# Reading a nanobody interface with a DUF1902 protein

The target is a DUF1902 domain-containing protein from Oxalobacteraceae. The site considered here spans several strands and their neighbouring loops, where charged and hydrophobic side chains lie together.

Target sequence: MNVSDIELRAWTQIALTSHITPRVRSISIDTDMPSNNMLFRVYSDGALHESALEALNCAVTEIQAGLGCNVKEEYIDLPEPEPMSYLRLVVYARCEDAWVNRDA

The binder is a 120-residue nanobody, whose framework carries three variable loops, CDR1, CDR2 and CDR3.

Starting sequence: QVQLQESGGGLVQPGGSLRLSCAASGFTGKDLQDNWVRQAPEKGLEWVSAITAEWGYTYYKDSVKGRFTVSRDNAKNTLYLQMNSLKPEDAAQYYCAKIVYTRGRGRLYRGQGTQVTVSS

Predicted complex (target, then binder):
Amino acid sequence: MNVSDIELRAWTQIALTSHITPRVRSISIDTDMPSNNMLFRVYSDGALHESALEALNCAVTEIQAGLGCNVKEEYIDLPEPEPMSYLRLVVYARCEDAWVNRDA
Amino acid sequence: QVQLQESGGGLVQPGGSLRLSCAASGFTGKDLQDNWVRQAPEKGLEWVSAITAEWGYTYYKDSVKGRFTVSRDNAKNTLYLQMNSLKPEDAAQYYCAKIVYTRGRGRLYRGQGTQVTVSS
Repeated sequence: MNVSDIELRAWTQIALTSHITPRVRSISIDTDMPSNNMLFRVYSDGALHESALEALNCAVTEIQAGLGCNVKEEYIDLPEPEPMSYLRLVVYARCEDAWVNRDA
Repeated sequence: QVQLQESGGGLVQPGGSLRLSCAASGFTGKDLQDNWVRQAPEKGLEWVSAITAEWGYTYYKDSVKGRFTVSRDNAKNTLYLQMNSLKPEDAAQYYCAKIVYTRGRGRLYRGQGTQVTVSS
């Protein structure tokens, strides 16, 4: 695929609208343009319920269709307050007052 | 059982260099990402750098970009962090953290750390 970061962010954030549930801490992506693949990383505050995973699967289907790419999903159980290691583009971040202000 | 063992920390002058290593053993799941995190006195854990298992992409915190280089030797199952142009604010306990995928879920494992001290 050959898309700008602005387009990549726009497609993914639009696809995620109404599909993110409360335990999702963050979603970040990176792409490999030659292979037409995307990494789609979800950090969650505990294991996601099956219905939450289904919502994200719907969003992934929209991303694949819109961008014409294959998405490799990574679901990582990383409860608050563990620091998250984002991929290149953060497309969703839950407001975590305790995390943001943990040392304050 | 799983083990992560950091080494290579020590005392260095500002502008100096250190190379950290992290040997991993006992992991049976699929590697997703290896990370370096650090903790300075009176501060929380801070992510520093990462290398993905898929494609080997590297990421850096802005304040270390251009000075630090993360790499991995898959044959030795060892993660490295080359730290150049060290500054006093880089002084911290450095931990490697491995994200491993098992039974459909990624989980993070962290070692005991190695101390980096930067003083004139």

Residues are numbered sequentially along each chain, without an antibody numbering scheme. Each step makes one substitution in the parent sequence, meaning the best binder so far. All structures and outcomes are computed, and none has been confirmed by experiment.

## 1. Q33N

Is Q33N, in CDR1, predicted to be harmful or helpful to the complex?

Result: Harmful. Asparagine keeps the amide of the binder's Gln33 on a side chain one carbon shorter. Neither the starting design nor the variant has a reliable placement on the target, so contacts cannot explain the decline. Gln33 stays.

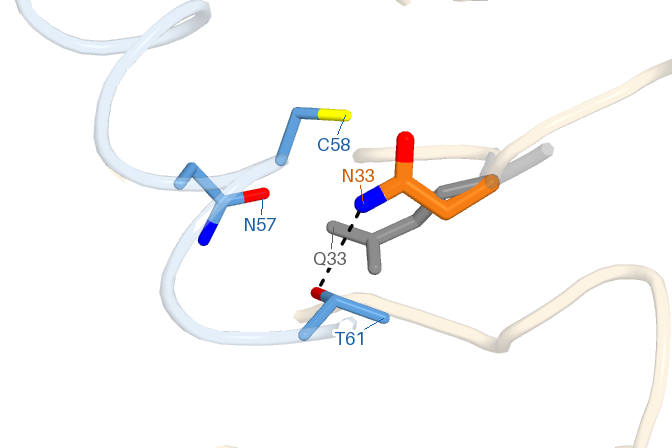
Q33N near target Asn57, Cys58 and Thr61, with the old binder laid onto the new pose, the old side chain gray, the new one orange and target residues blue. Only one of the repeated predictions is pictured each time, with dashes for its possible hydrogen bonds; the discussion ignores those that don't recur across predictions.

## 2. W55S

Does W55S, in CDR2, leave predicted binding intact?

Result: No, it impairs it. The binder trades a large aromatic ring for a small hydroxyl group. Having less surface to bury may be the cost, but both poses are too uncertain to show it. Trp55 is kept.

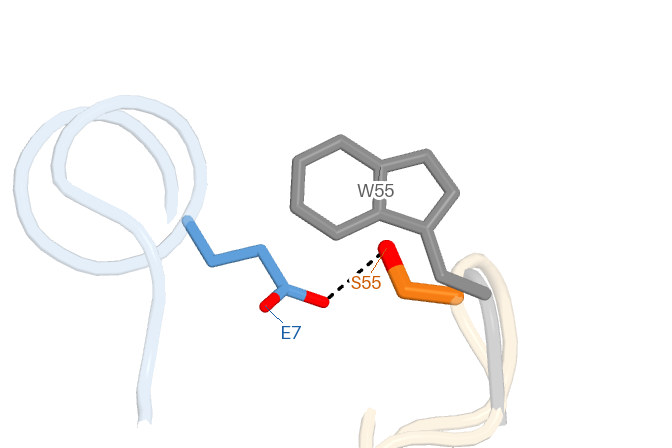
W55S near target Glu7, with the old binder laid onto the new pose.

## 3. G106L

Is the nanobody expected to bind worse than the parent sequence after G106L in CDR3?

Result: Yes, it is predicted to bind worse. Leucine adds bulk and restricts a backbone that glycine leaves flexible. Either could matter, though neither design docks convincingly. The starting design remains the parent sequence.

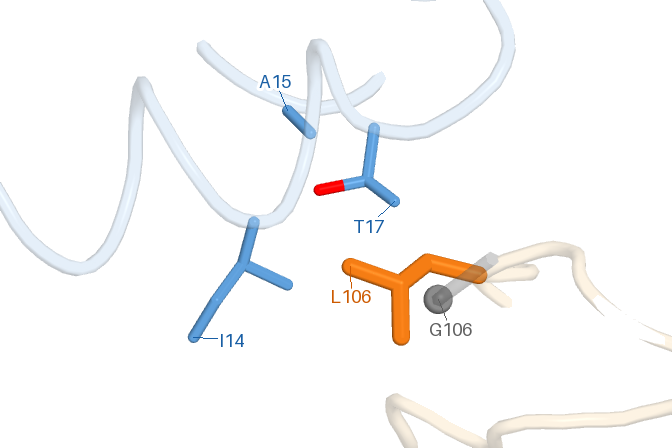
G106L near target Ile14, Ala15 and Thr17, with the old binder laid onto the new pose.

## 4. Y57R

Does Y57R, in CDR2, make the modelled association less stable?

Result: No, it becomes far more stable in the prediction. With tyrosine here, the binder has no dependable pose. Now its Arg57 forms salt bridges with target Asp30 and Asp32 and a hydrogen bond to the backbone of Thr31 between them. Arginine's positive guanidinium group can donate several hydrogen bonds at once, which plausibly anchors the loop on this acidic strand. Y57R is carried forward.

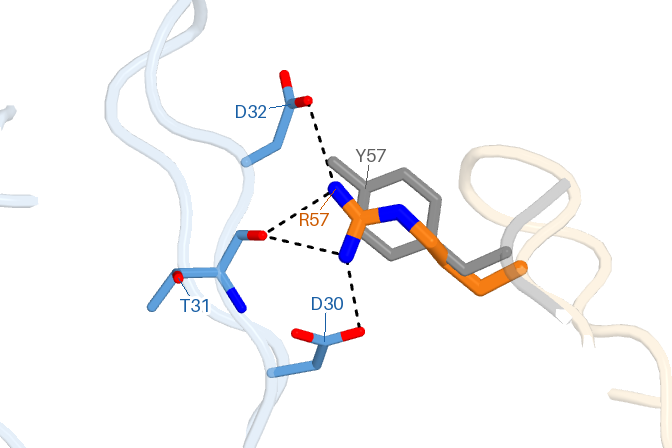
Y57R with target Asp30, Thr31 and Asp32.

## 5. R57S

How should we classify the effect of R57S, in CDR2, on predicted affinity: enhancing, neutral or detrimental?

Result: Strongly detrimental. Serine only grazes target Asp30, and both salt bridges and the bond to Thr31 disappear. Elsewhere, binder Trp47 loses its hydrogen bond to target Ser85, and binder Glu54 leaves target Leu39. A short, neutral side chain apparently cannot replace arginine's reach and charge. Arg57 stays.

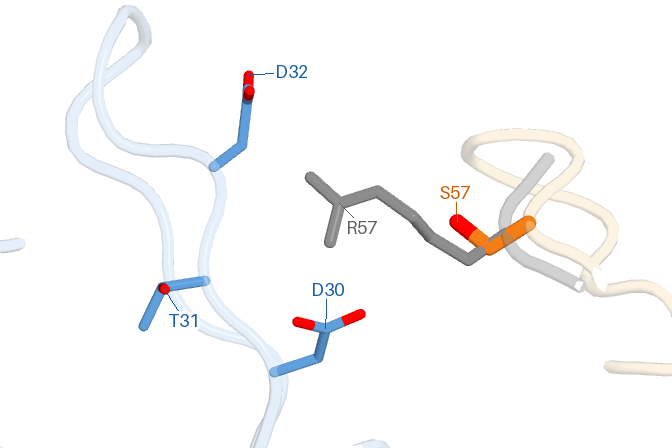
R57S with target Asp30, Thr31 and Asp32.

## 6. L108N

Does L108N, in CDR3, help or harm the computed complex?

Result: It harms it. Like leucine, asparagine rests against target Leu78, but a polar amide is probably a poorer partner for that hydrocarbon side chain. Binder Arg57 gains packing against target Asp30, while two hydrogen bonds vanish: binder Trp47 to target Ser85, and binder Tyr101 to the target's Tyr75 backbone. Leu108 is retained.

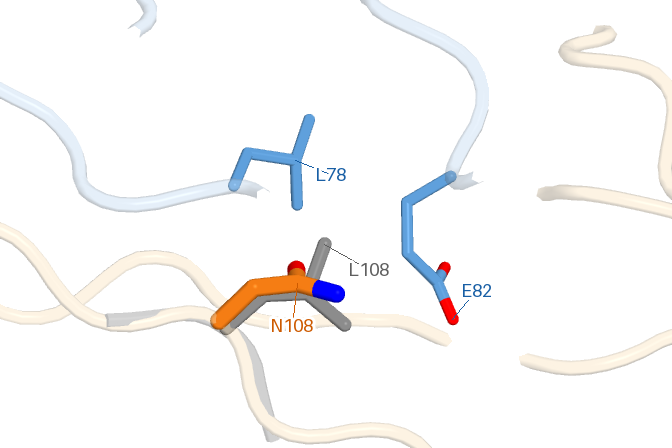
L108N with target Leu78 and Glu82.

## 7. Y101F

Does predicted binding survive Y101F, in CDR3, intact?

Result: No, it is severely impaired. Binder Tyr101 lies against target Glu74 and Tyr75 and hydrogen-bonds to the Tyr75 backbone. Phenylalanine lacks only the hydroxyl, yet the variant cannot be placed with confidence. A wholly nonpolar group may suit this spot poorly, but that does not establish that the hydrogen bond is essential. The substitution is dropped.

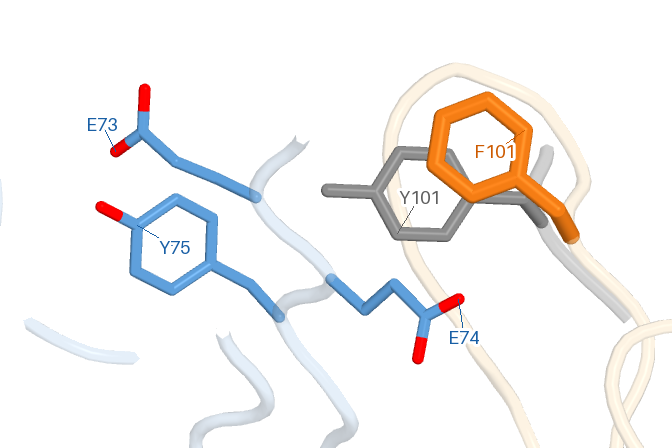
Y101F with target Glu73, Glu74 and Tyr75.

## 8. W55R

After W55R in CDR2, is this a worse binder than the parent sequence?

Result: Yes, it is predicted to bind far worse. Binder Trp55 covers target Asp30, Thr31, Asp32, Asn37, Met38 and Leu39, whereas the arginine variant finds no reliable pose. Despite the nearby aspartates, positive charge seems a poor exchange for a broad, rigid ring, consistent with serine's decline in step 2. Trp55 stays.

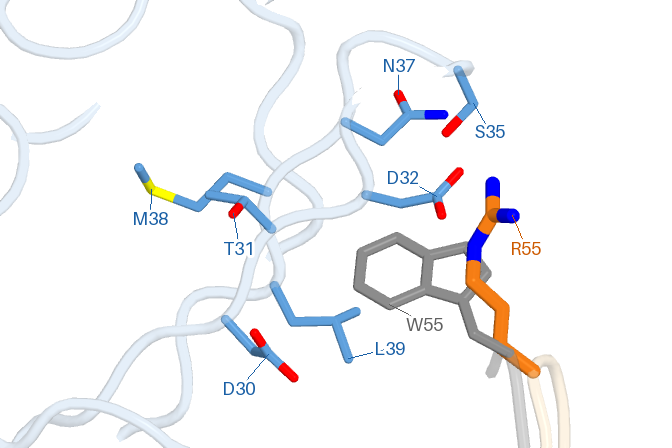
W55R laid onto the earlier design's pose, with target Asp30, Thr31, Asp32, Ser35, Asn37, Met38 and Leu39.

## 9. I99N

Does I99N, in CDR3, destabilize the predicted association?

Result: Yes, greatly. Binder Ile99 nestles against target Ile76, and with asparagine the binder's placement becomes uncertain. Burying an amide costs its hydrogen bonds to water, and an isoleucine side chain offers none in return, which may account for the loss. Ile99 is kept.

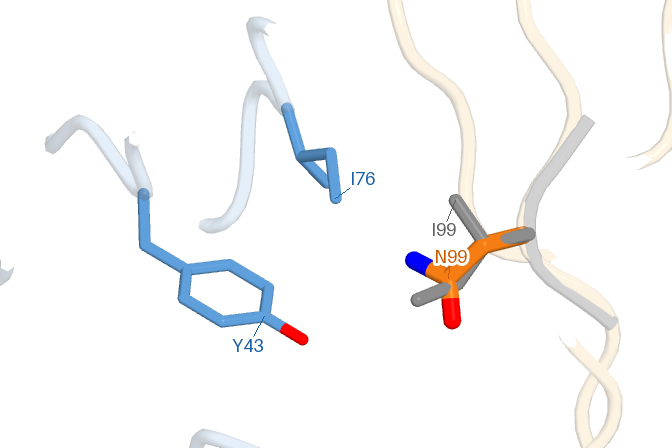
I99N laid onto the earlier design's pose, with target Tyr43 and Ile76.

## 10. R107K

Is R107K, in CDR3, enhancing, neutral or detrimental for modelled affinity?

Result: Roughly neutral. Arginine and lysine each make only glancing contact with target Asp77. The positive charge is preserved, and little seems to depend on the shape of the group carrying it. The parent sequence keeps Arg107.

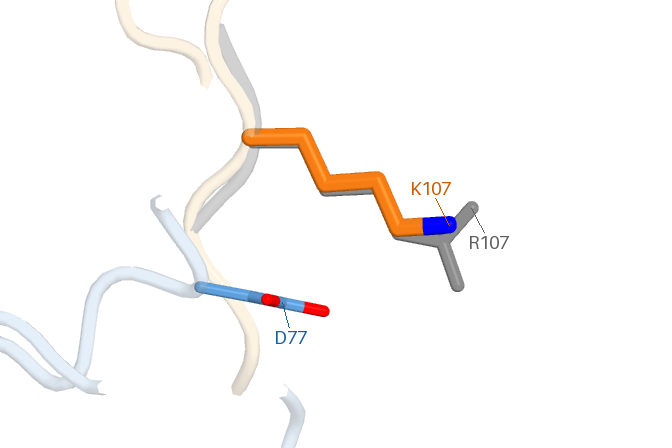
R107K with target Asp77.

## 11. L108Y

Is L108Y, in CDR3, expected to be harmful or helpful to the complex?

Result: Harmful. Tyrosine maintains the contact with target Leu78, but binder Tyr101 loses its hydrogen bond to the target's Tyr75 backbone. Since asparagine also falls short here, merely touching Leu78 appears insufficient, and leucine's shape and nonpolar character may both count. Leu108 stays.

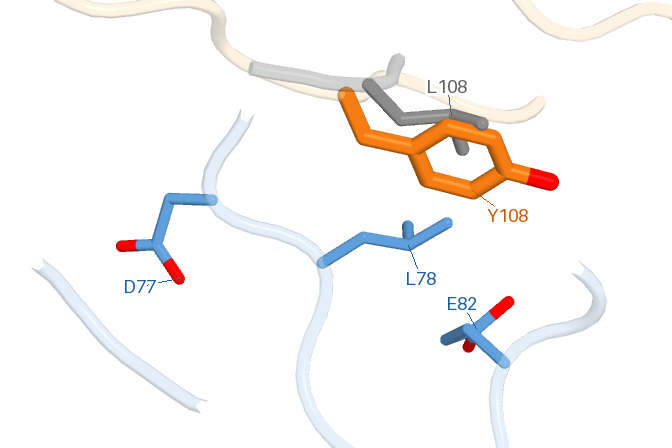
L108Y with target Asp77, Leu78 and Glu82.

## 12. G106N

Does G106N, in CDR3, leave computed binding intact?

Result: No, it impairs it greatly. Binder Gly106 forms backbone-to-backbone hydrogen bonds with target Tyr75 and Asp77, and the asparagine variant has no trustworthy pose. Such close pairing may leave little room for a side chain, or require backbone angles that glycine adopts most easily. Gly106 is retained.

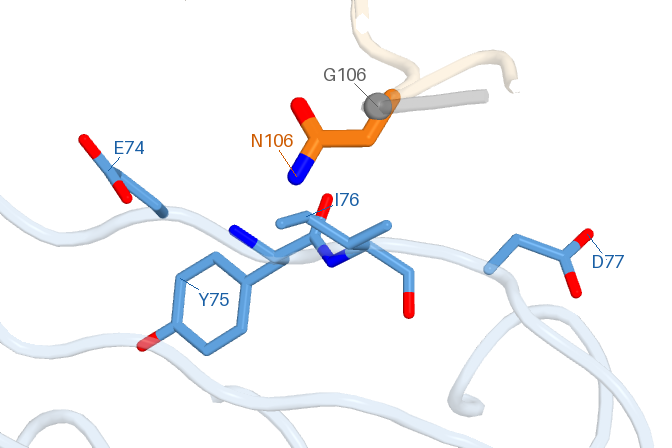
G106N laid onto the earlier design's pose, with target Glu74, Tyr75, Ile76 and Asp77.

## 13. Q33E

Is the modelled association less stable after Q33E in CDR1?

Result: No, it becomes more stable. Binder Gln33 hydrogen-bonds to target Arg41 and Ser85. Glutamate has nearly the same shape and keeps the Ser85 bond, while its negative charge turns the Arg41 contact into a salt bridge. Adding a complementary charge at the same reach is the likely benefit. Q33E joins Y57R in the parent sequence.

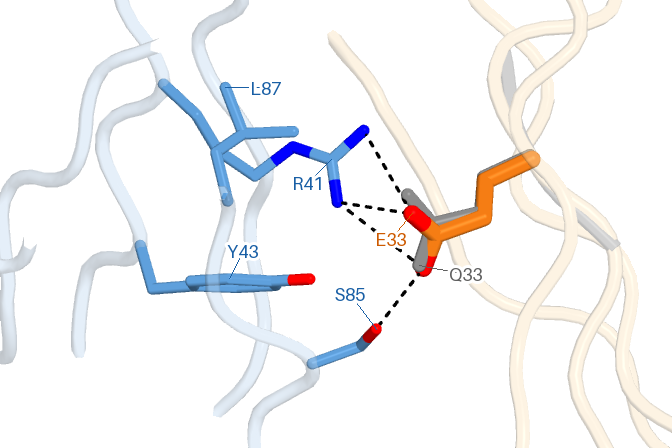
Q33E with target Arg41, Tyr43, Ser85 and Leu87.

## 14. Y101E

Which describes the effect of Y101E, in CDR3, on predicted affinity: enhancing, neutral or detrimental?

Result: Enhancing. In this parent sequence, Tyr101 rests against target Glu74 and Tyr75, while glutamate only brushes target Glu73, so the local contacts do not explain the gain. Elsewhere, binder Trp55 picks up contact with target Met38, and binder Arg57 no longer lies close to the like-charged target Arg88. A small shift of the whole interface may be responsible. Y101E is carried forward.

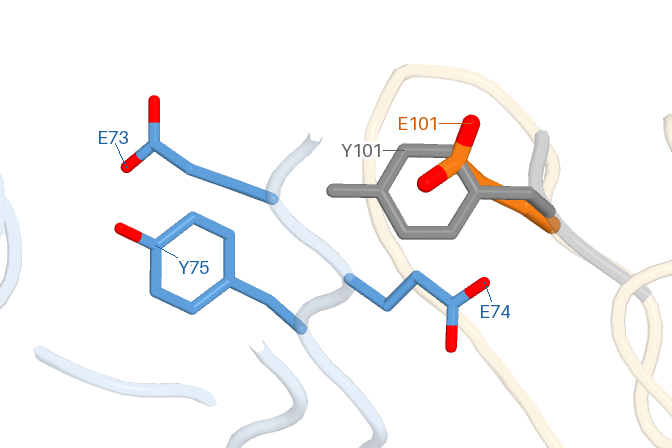
Y101E with target Glu73, Glu74 and Tyr75.

## 15. R57G

Does R57G, in CDR2, give a worse binder than the parent sequence?

Result: Yes, predicted binding is far worse. Glycine makes no lasting target contact, giving up the salt bridges to Asp30 and Asp32 and the bond to Thr31. Binder Glu54 also slips off target Leu39, and binder Lys30 approaches the similarly positive target Lys72. As with serine, removing this arginine seems to unsettle other contacts. Arg57 stays.

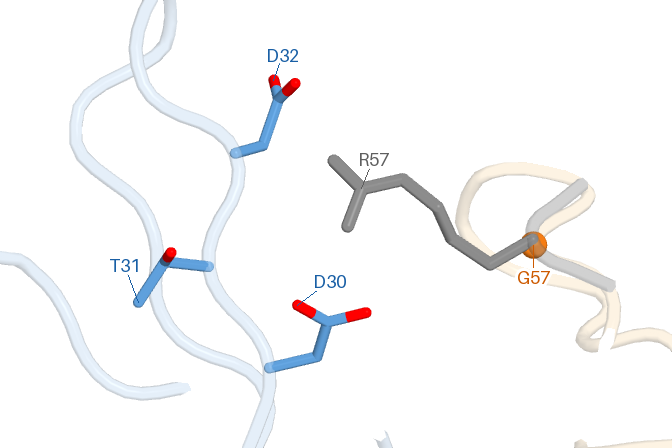
R57G with target Asp30, Thr31 and Asp32.

## 16. L108D

Is L108D, in CDR3, helpful or harmful to the modelled complex?

Result: Harmful. Aspartate still meets target Leu78, so no lost contact explains the decline. A carboxylate probably pays a penalty for shedding water beside a hydrophobic partner. Leucine outranks all three of the more polar replacements and is kept.

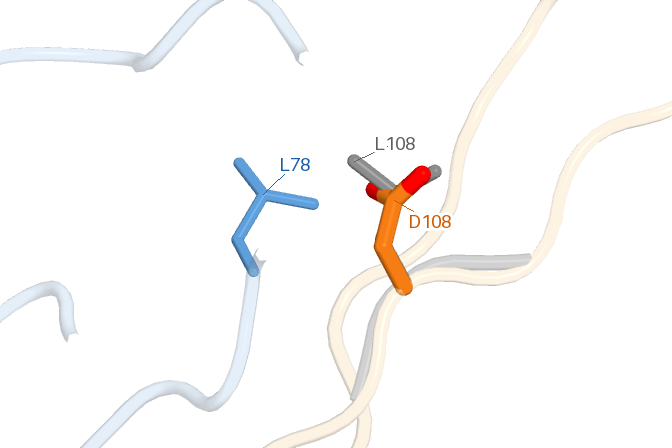
L108D with target Leu78.

## 17. E54M

Does E54M, in CDR2, leave predicted binding intact?

Result: Yes, essentially untouched. Binder Glu54 lies along target Leu39 and Lys72 and forms a salt bridge with the lysine. Methionine preserves both packing contacts without the bridge. Either that charge pair contributes little, or better hydrophobic contact offsets its loss. The parent sequence keeps Glu54.

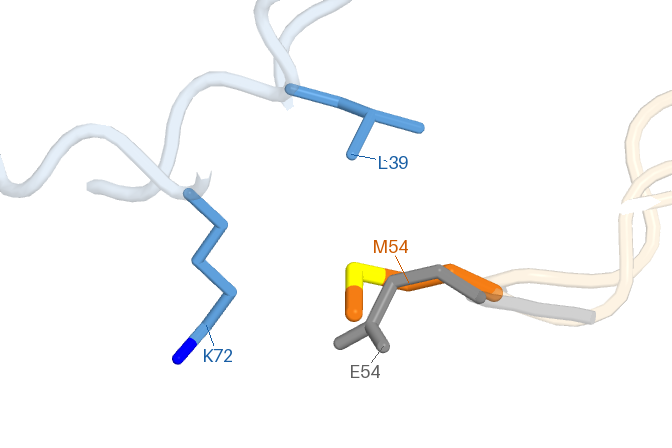
E54M with target Leu39 and Lys72.

## 18. G106S

Does G106S, in CDR3, make the computed association less stable?

Result: Yes, far less stable. Serine hydrogen-bonds to the target's Tyr75 backbone and touches Ile76, but glycine's backbone pairing with target Asp77 is gone. Neighbouring binder Arg105 loses its packing and salt bridge with Asp77, and binder Lys30 nears the like-charged target Lys72. Even a small side chain appears to displace the loop, so Gly106 stays.

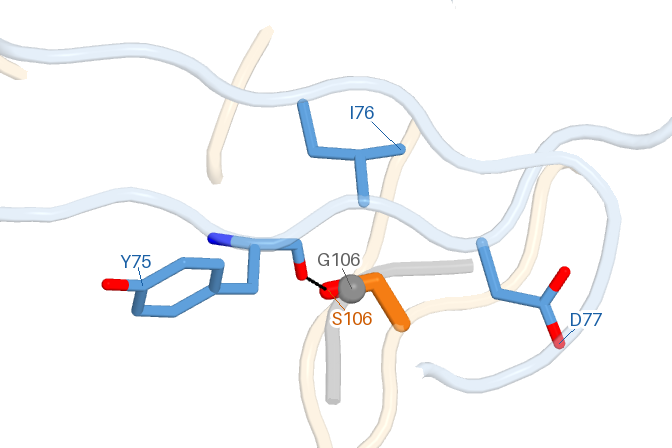
G106S with target Tyr75 and Ile76.

## 19. E33Y

For expected affinity, is E33Y in CDR1 enhancing, neutral or detrimental?

Result: Strongly detrimental. Binder Glu33 pairs with target Arg41 and hydrogen-bonds to target Ser85, whereas the tyrosine variant cannot be reliably positioned. The lost charge and the added bulk may both contribute. Glu33 is retained.

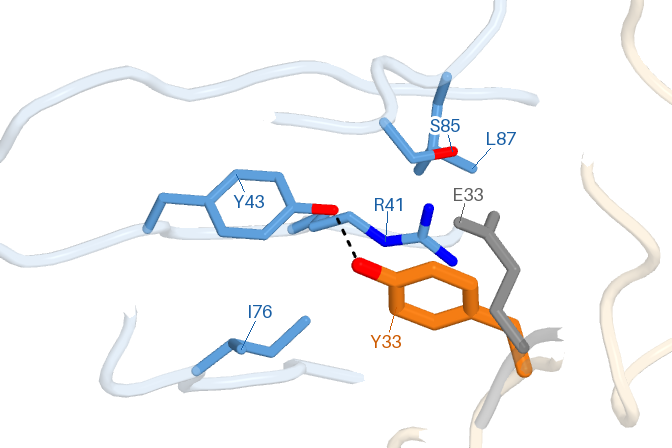
E33Y laid onto the earlier design's pose, with target Arg41, Tyr43, Ile76, Ser85 and Leu87.

## What does this target want from a binder?

The highest-ranked design is that of step 14, carrying Q33E, Y57R and Y101E. It has a confidently modelled interface and is predicted to bind far better than the starting design.

Final sequence: QVQLQESGGGLVQPGGSLRLSCAASGFTGKDLEDNWVRQAPEKGLEWVSAITAEWGRTYYKDSVKGRFTVSRDNAKNTLYLQMNSLKPEDAAQYYCAKIVETRGRGRLYRGQGTQVTVSS

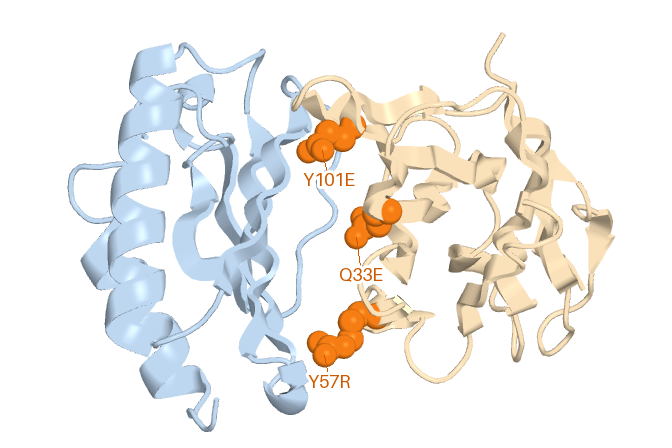
The whole final complex, with the target pale blue, the binder pale orange and the side chains changed by Q33E, Y57R and Y101E as orange spheres.

The predictions favor two well-placed charges on the binder: arginine at 57, reaching target Asp30 and Asp32, and glutamate at 33, meeting target Arg41 and Ser85. They also favor fitted hydrophobic surfaces, with binder Trp55 spread over target Thr31, Asp32 and Asn37 to Leu39, binder Ile99 against target Ile76, and binder Leu108 against target Leu78. At binder position 106 they prefer glycine, whose backbone pairs with target Tyr75 and Asp77.

Further contacts surround these, although no substitution tests them. Binder Arg105 and Arg110 form salt bridges with target Asp77 and Glu82 respectively, binder Asn35 and Trp47 hydrogen-bond to target Ser85, and binder Tyr59 hydrogen-bonds to target Asp30.

The modelled binder tolerates methionine at 54 and lysine at 107. At 101, glutamate ranks above tyrosine and phenylalanine fares badly, suggesting a preference for polarity that direct contacts do not fully explain. The predictions argue against small side chains at 57, shorter or bulkier neutral ones at 33, losing the ring at 55, adding polarity at 99 or 108, and replacing the glycine at 106.